The target is regulatory protein zeste from Chrysomelidae, possibly a single domain of it.

Target sequence: MEKRLKTHPSQWAIFLDFAEKNPQILTKKFDGVNGRKKYLELWEEITEVLNSMGYLNKSVDKWQKAVADWKSKVKPKAAELNRGVRQTGGGGPLPQLNENEMRLINILGRFVTGVQTNKELGL

Starting binder: EFFIEFLRFLIRFLQNILRALQRTGGSPEVIRPLRFLLHFLSSFLLRAIIYSRERRSRREKREKEAQ

Modelled complex:
């Protein structure tokens, strides 16, 4: 598994820079008639930038899947950290979020509002 | 836009050099600065794209208000 090419931390940092300016890429909150079209344009733009960095290239749909997979791994990790229950390795330090993972959760928490409190990450 | 196309050209040129160096076992003293430069240019390309998007959004808002 570690022989497989995977997204470089610098690529995630660039993606997050874009997501901070365009949070709908993560929140999927569309407004207006052209909301879906704008969403696809965002993905086309960030895909070009991610592919320009000299690391692994992916198509738009593969980048979308990579981000969705990344969100699926980080959100439960953040929820476990927030609750302090069921910790890998016992009752010591909770799972650690690296800098990029913390940025992802902050963006999701800032722009995911509505039916739940900011104390919970939506689980 | 002219600046975005210039950045794309420059990035492609540097990517080709990086790939050639990697295939021939080039020195880390050359590869590391080249990767840093690619990262910098990619960040600059990102800023140019965001700026272009913001300019388009302001133009569309003005057109709506003129209706």
């Amino acid at each position: 598994m570690e022989k497989r090419l995977k997204t470089h931390p610098s690529q995630w940092a660039i993606f997050l820079d874009f997501a901070e300016k365009n949070p709908q890429i993560l929140t999927k909150k569309f407004d207006g008639v052209n909301g879906r079209k704008k969403y696809l344009e965002l993905w086309e733009e960030i895909t070009e930038v991610l592919n320009s960095m000299g690391y692994l290239n992916k198509s738009v749909d593969k980048w979308q899947k990579a981000v969705a997979d990344w969100k699926s791994k980080v959100k439960p990790k953040a929820a476990e950290l927030n609750r302090g229950v069921r910790q890998t390795g016992g009752g010591g330090p909770l799972p650690q979020l690296n800098e990029n993972e913390m940025r992802l959760i902050n963006i999701l928490g800032r722009f995911v509002t509505g039916v739940q409190t900011n104390k919970e990450l939506g689980l | 836009e002219f600046f975005i196309e210039f950045l794309r050209f420059l990035i492609r040129f540097l990517q080709n050099i990086l790939r050639a160096l990697q295939r021939t076992g080039g020195s880390p003293e050359v590869i590391r600065p080249l990767r840093f430069l690619l990262h910098f240019l990619s960040s600059f390309l990102l800023r140019a794209i965001i700026y272009s998007r913001e300019r388009r959004s302001r133009r569309e808002k003005r057109e709506k208000e003129a209706q």

All structures and binding outcomes here are computational predictions, and none has been measured in an assay.

## Design 1: S42A

Computationally, the binder carrying S42A binds comparably to the parent sequence. On the binder's second helix, S42 hydrogen-bonds to target S52, including its backbone. Alanine loses the hydroxyl and only grazes target V49, S52 and M53, so these bonds appear dispensable. The parent sequence stays.

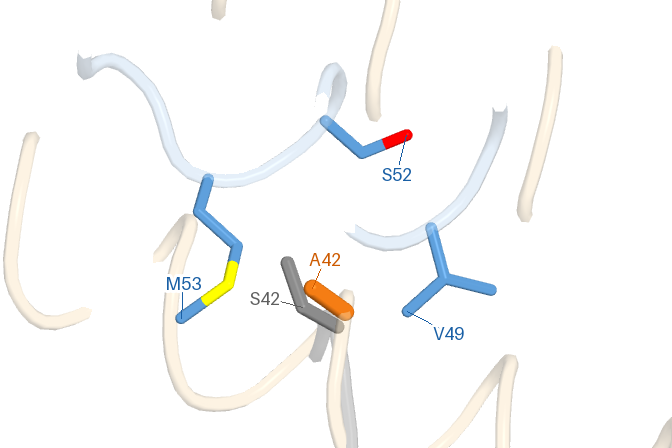
S42A beside target V49, S52 and M53, with the old side chain gray, the new one orange and target residues blue. Each close-up shows one of several predicted models, with close polar atoms joined by dashes; the text follows the consensus of the predictions, so the two can differ.

## Design 2: S42W+R56K

The binder with S42W+R56K is expected to bind far less avidly than the parent sequence. Both sites lie on helix 2, where S42 bonds to target S52 and R56 brushes target E45. The variant has no reliable pose and is dropped. Tryptophan may crowd a serine-sized space, though neither substitution is tested alone.

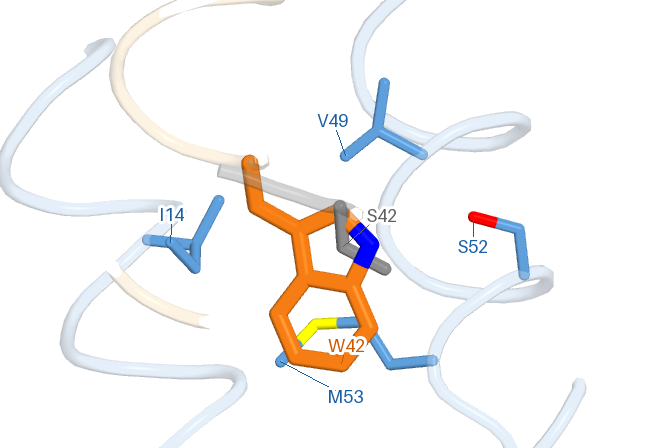
S42W with target I14, V49, S52 and M53.

## Design 3: Q15R+S42A

Next to the parent sequence, the Q15R+S42A variant is predicted to bind about equally well. On helix 1, arginine repeats what glutamine does, bonding to the target's N51 backbone and resting against S52. A42 again gives up the serine's hydrogen bonds. Neither substitution is kept.

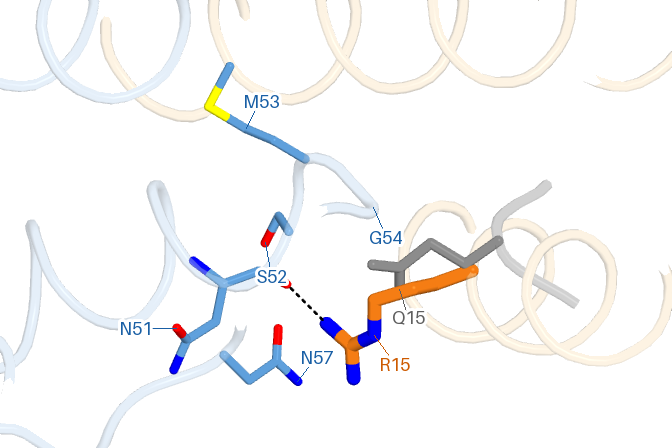
Q15R with target N51, S52, M53, G54 and N57.

## Design 4: R35Y

R35Y, applied to this binder, yields tighter predicted binding. R35, on helix 2, lies against Y55 in a target loop, while tyrosine covers both Y55 and G54. A flat ring plausibly suits the exposed backbone of a glycine. This design becomes the parent sequence.

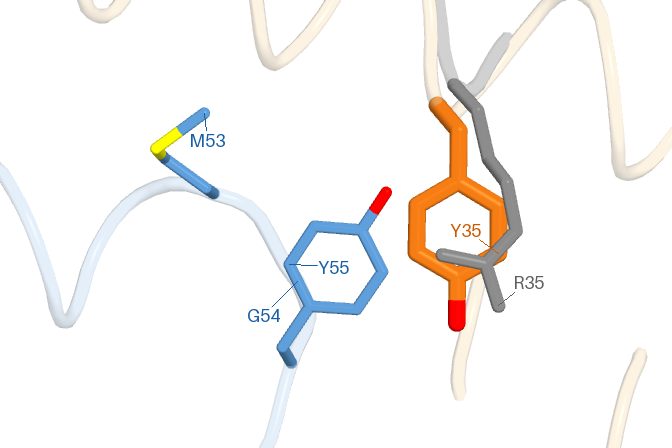
R35Y with target M53, G54 and Y55.

## Design 5: L45K

For L45K, computed binding to the target is lower. Leucine on helix 2 packs against target V49, whereas lysine forms a salt bridge with target E48. An exposed charge pair apparently fails to repay the lost hydrophobic contact, and L45 stays.

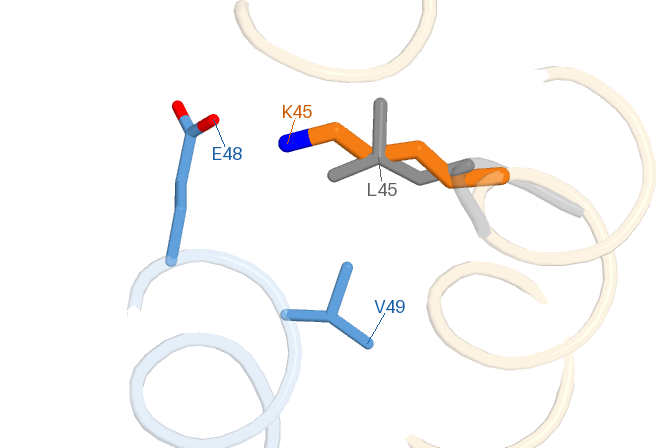
L45K with target E48 and V49.

## Design 6: I11K+Q15E

According to the prediction, I11K+Q15E makes the binder much worse at holding the target. Both original helix 1 residues touch target S52, and Q15 also bonds to the N51 backbone. The variant cannot be placed with confidence and is discarded. Glutamate cannot donate that hydrogen bond and lysine puts a charge at a packing site, so either could be responsible.

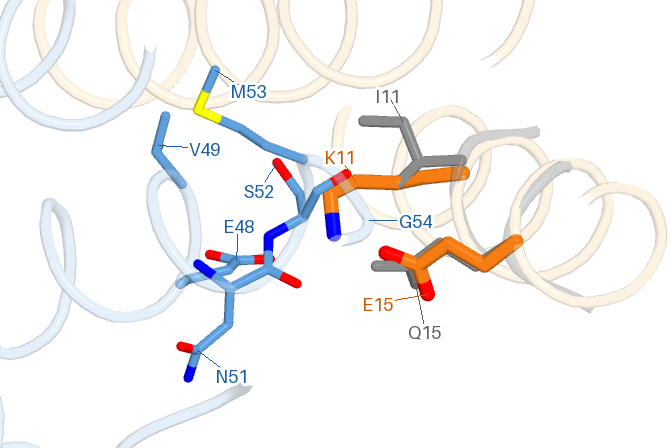
Q15E and I11K, laid onto the earlier design's pose, with target E48, V49, N51, S52, M53 and G54.

## Design 7: R8M+L46F

In the model, the binder carrying R8M+L46F compares very unfavorably with the parent sequence. R8 on helix 1 forms a salt bridge with target E48, and L46 on helix 2 sits against target F18 and V49. No dependable pose emerges. The lost charge, the bulkier ring or both may be the cause, and neither is kept.

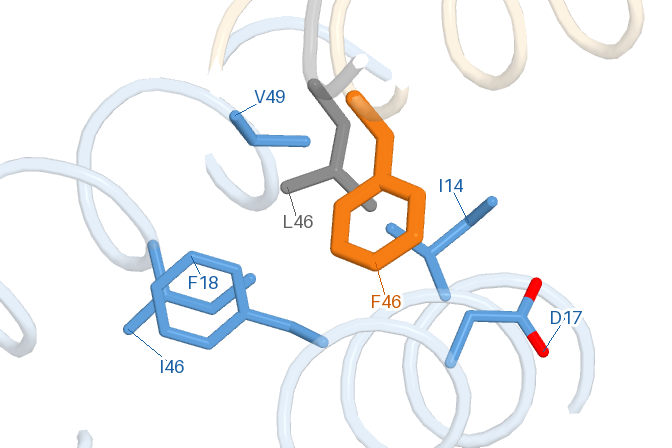
L46F with target I14, D17, F18, I46 and V49.

## Design 8: S42N+S43V

The binder with S42N+S43V is expected to bind about as avidly as the parent sequence. Asparagine keeps a bond to the target's S52 backbone and packs against V49, S52 and M53. Next door, valine meets target I14, which serine only skims. Binder Y35 gains a bond to the G54 backbone, but binder L38 and R53 lose contact with target M53 and L42, respectively. Gains and losses may cancel, and the parent sequence stands.

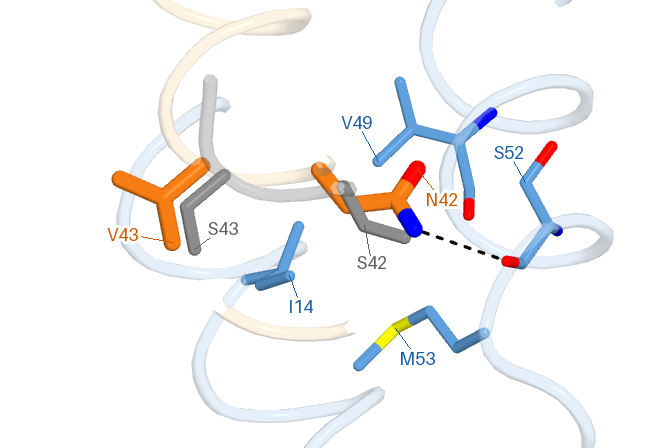
S42N and S43V with target I14, V49, S52 and M53.

## Design 9: L46V

Next to the parent sequence, the L46V variant binds worse in the prediction. Leucine spans target F18 and V49, while the shorter valine touches I14 and F18 and loses V49. Binder S42 also loses its bond to the S52 backbone. Leucine's reach seems to matter in this hydrophobic patch, so it stays.

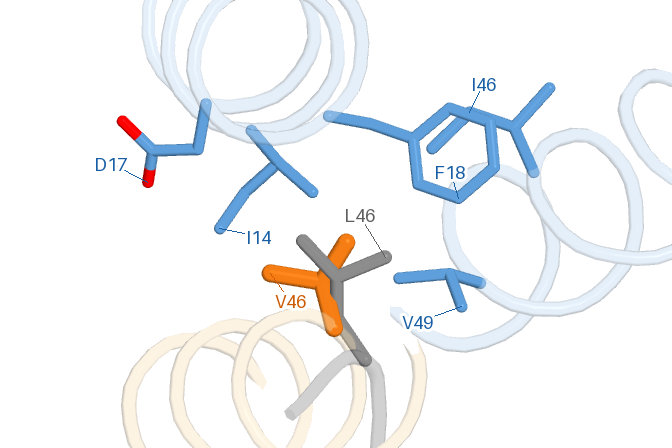
L46V with target I14, D17, F18, I46 and V49.

## Design 10: I11L

Applying I11L yields a binder modelled to be tighter. Both isomers pack against target S52 from helix 1. Elsewhere, binder Y35 gains a bond to the target's G54 backbone and Q15 loses its bond to N51. These contacts do not clearly explain the gain, although leucine generally favors helices more than isoleucine does. I11L joins R35Y in the parent sequence.

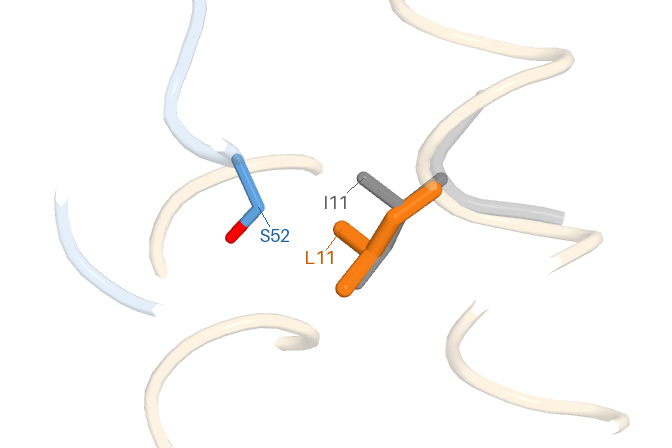
I11L with target S52.

## Design 11: L38S+L46H

For L38S+L46H, predicted binding is far lower. On helix 2, L38 covers target M53 and L46 covers F18 and V49. With polar residues at both sites, the model finds no convincing pose. Lost hydrophobic packing is the likely reason, though the two effects cannot be separated. Both leucines stay.

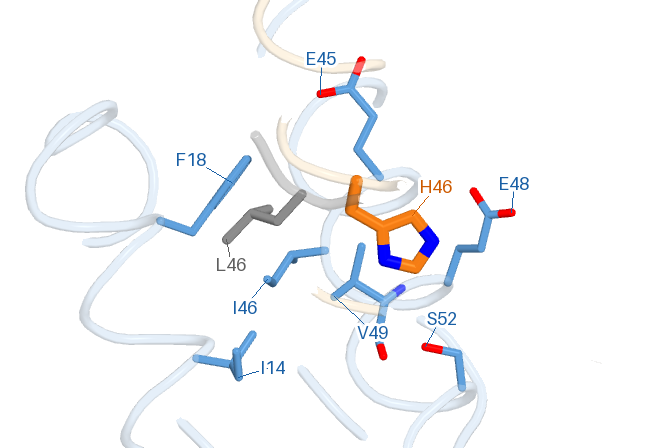
L46H, laid onto the earlier design's pose, with target I14, F18, E45, I46, E48, V49 and S52.

## Design 12: Q15R

According to the prediction, Q15R makes the binder better at holding the target. Glutamine now only rests on target S52, whereas arginine also bonds to its backbone and reaches G54. Binder R53 shifts its packing from target L42 to E45. Q15R is carried forward. Design 3 paired it with S42A, without Y35 or L11, and showed no gain, which suggests that its value depends on its surroundings.

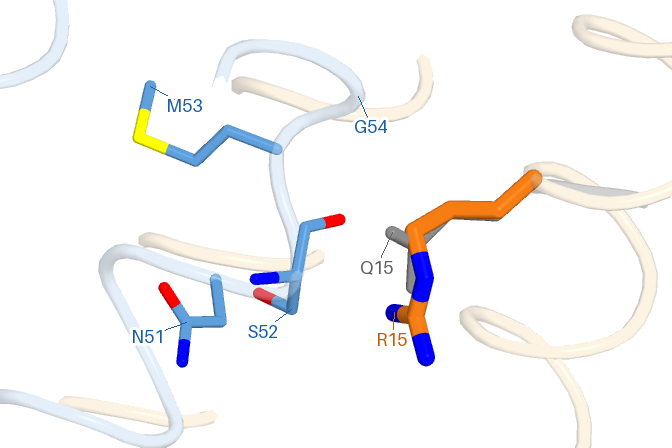
Q15R with target N51, S52, M53 and G54.

## Design 13: I50M+S57E

Computationally, the binder carrying I50M+S57E binds more favorably than the parent sequence. On helix 2, isoleucine contacts target F18, and the longer methionine reaches K21 as well. S57 has no lasting contact, while glutamate forms a salt bridge with target K38, despite lying near the like-charged E41. Either substitution could supply the gain, and both are kept.

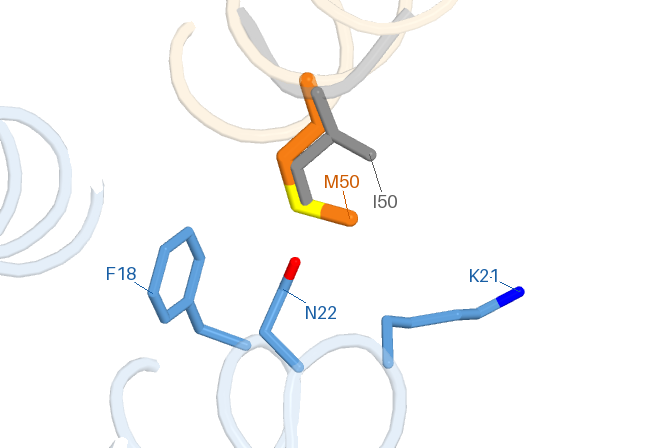
I50M with target F18, K21 and N22.

## Design 14: S42A

The binder with S42A is expected to bind as avidly as the updated parent sequence. Alanine trades the hydrogen bond to target S52 for packing against M53. As in design 1, the hydroxyl looks optional, but with no gain S42 stays.

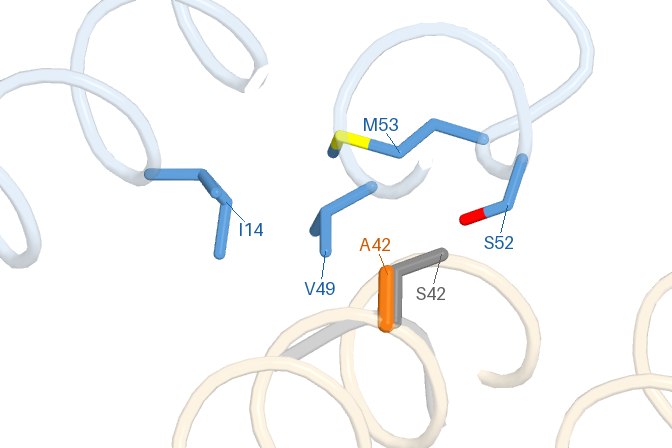
S42A with target I14, V49, S52 and M53.

## Design 15: R53Q

Next to the parent sequence, the R53Q variant is predicted to bind far worse. From helix 2, arginine forms a salt bridge with target E45, bonds to N22 and packs along E45 and K38, despite sharing the lysine's charge. Shorter, neutral glutamine makes only glancing contacts with these residues and L42. Both length and charge probably matter, and R53 is retained.

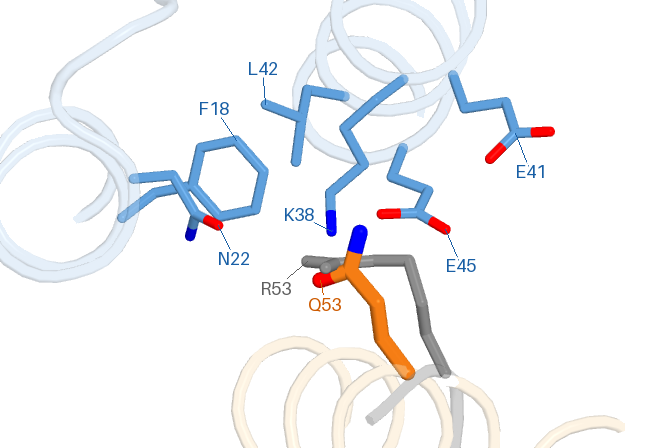
R53Q with target F18, N22, K38, E41, L42 and E45.

## Design 16: R8K+S42H

R8K+S42H yields a much looser binder in the model. The original residues provide the salt bridge to target E48 and a hydrogen bond to S52, and the variant's pose is uncertain. Lysine keeps the charge and histidine adds bulk, so crowding at 42 is plausible, but a need for arginine at 8 is not excluded. The pair is dropped.

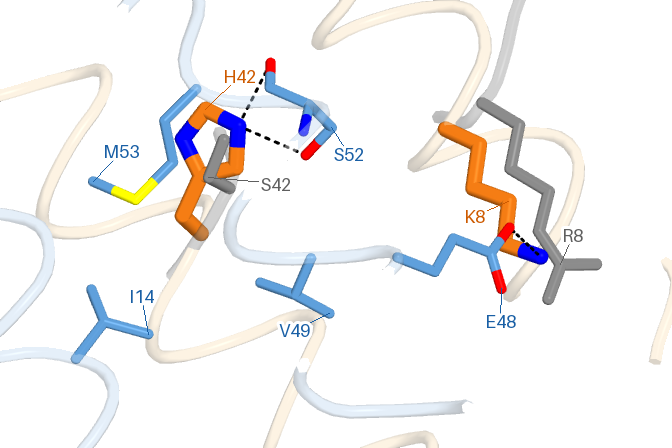
S42H and R8K with target I14, E48, V49, S52 and M53.

## Design 17: R15I

For R15I, computed binding is much lower. Isoleucine still touches target S52 but loses arginine's backbone hydrogen bond and its contact with G54. The site seems to favor a long side chain able to donate a hydrogen bond, so R15 stays.

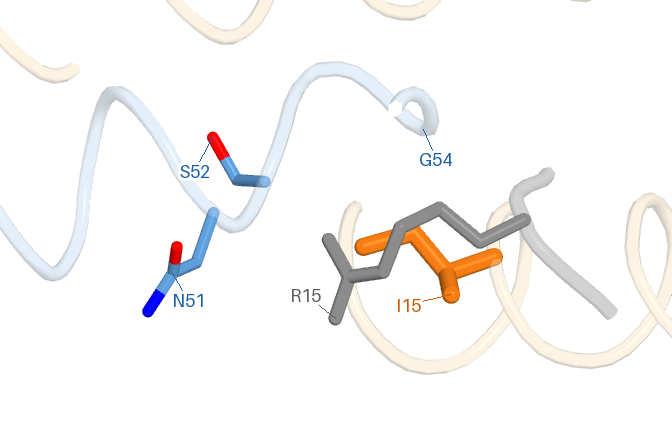
R15I with target N51, S52 and G54.

## Design 18: L11H

According to the prediction, L11H greatly weakens the binder's hold on the target. Histidine keeps leucine's contact with target S52 and adds a hydrogen bond to it. However, binder S42 loses its bond to S52, and R15 switches from the S52 backbone to that of N51. The polar ring may disturb its neighbors' fit, and L11 is retained.

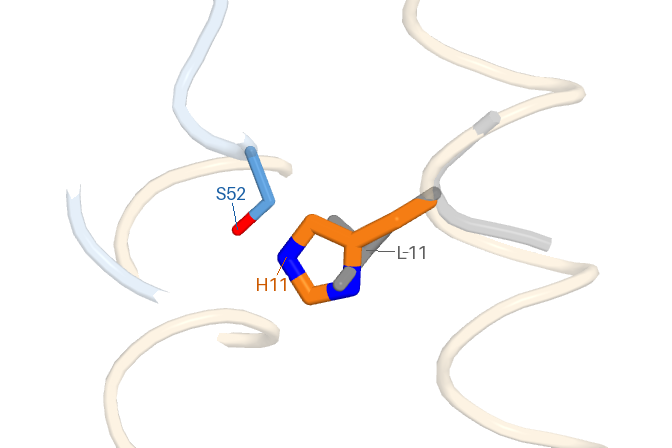
L11H with target S52.

## Design 19: L45V

Computationally, the binder carrying L45V compares very unfavorably with the parent sequence. Valine loses leucine's contact with target V49 and finds no steady replacement. Binder L46 also loses V49, and R15 and S42 lose their bonds to S52. Shortening this side chain appears to unsettle the surrounding interface, so L45 stays.

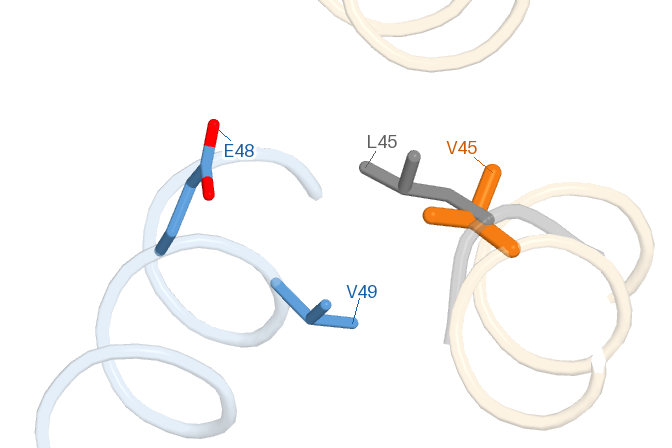
L45V with target E48 and V49.

## The resulting binder

The best binder is design 13, which carries I11L+Q15R+R35Y+I50M+S57E. It is predicted to bind far better than the starting sequence, with a confidently modelled interface.

Final binder: EFFIEFLRFLLRFLRNILRALQRTGGSPEVIRPLYFLLHFLSSFLLRAIMYSRERRERREKREKEAQ

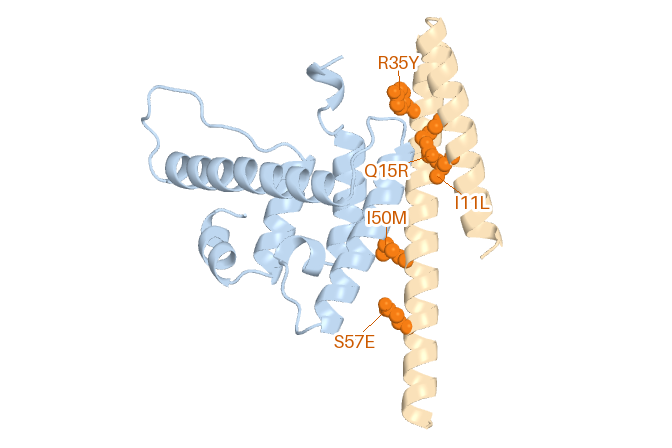
The final complex, with the target pale blue, the binder pale orange and side chains that differ from the start as orange spheres.

## What the target wants

The predictions favor a hydrophobic center, with binder L45 and L46 against target V49 and F18, and L38 beside M53. Around target S52 and the G54–Y55 loop, they favor leucine at binder position 11, arginine at 15 and tyrosine at 35. Position 42 accepts serine, alanine or, alongside S43V, asparagine.

Among the charged contacts, binder R53 facing target E45 has the clearest support. R8 pairs with target E48, though it is never changed alone. M50 against F18 and K21 and E57 opposite K38 are favored as a pair.

The predictions argue against shortening either central leucine, placing lysine at 45 or histidine at 11, and replacing R15 or R53 with shorter, neutral residues. Rings at 42 or 46 are also suspect, although they appear only in double substitutions. A new salt bridge or hydrogen bond is not favored when it costs the packing or bonds already in place.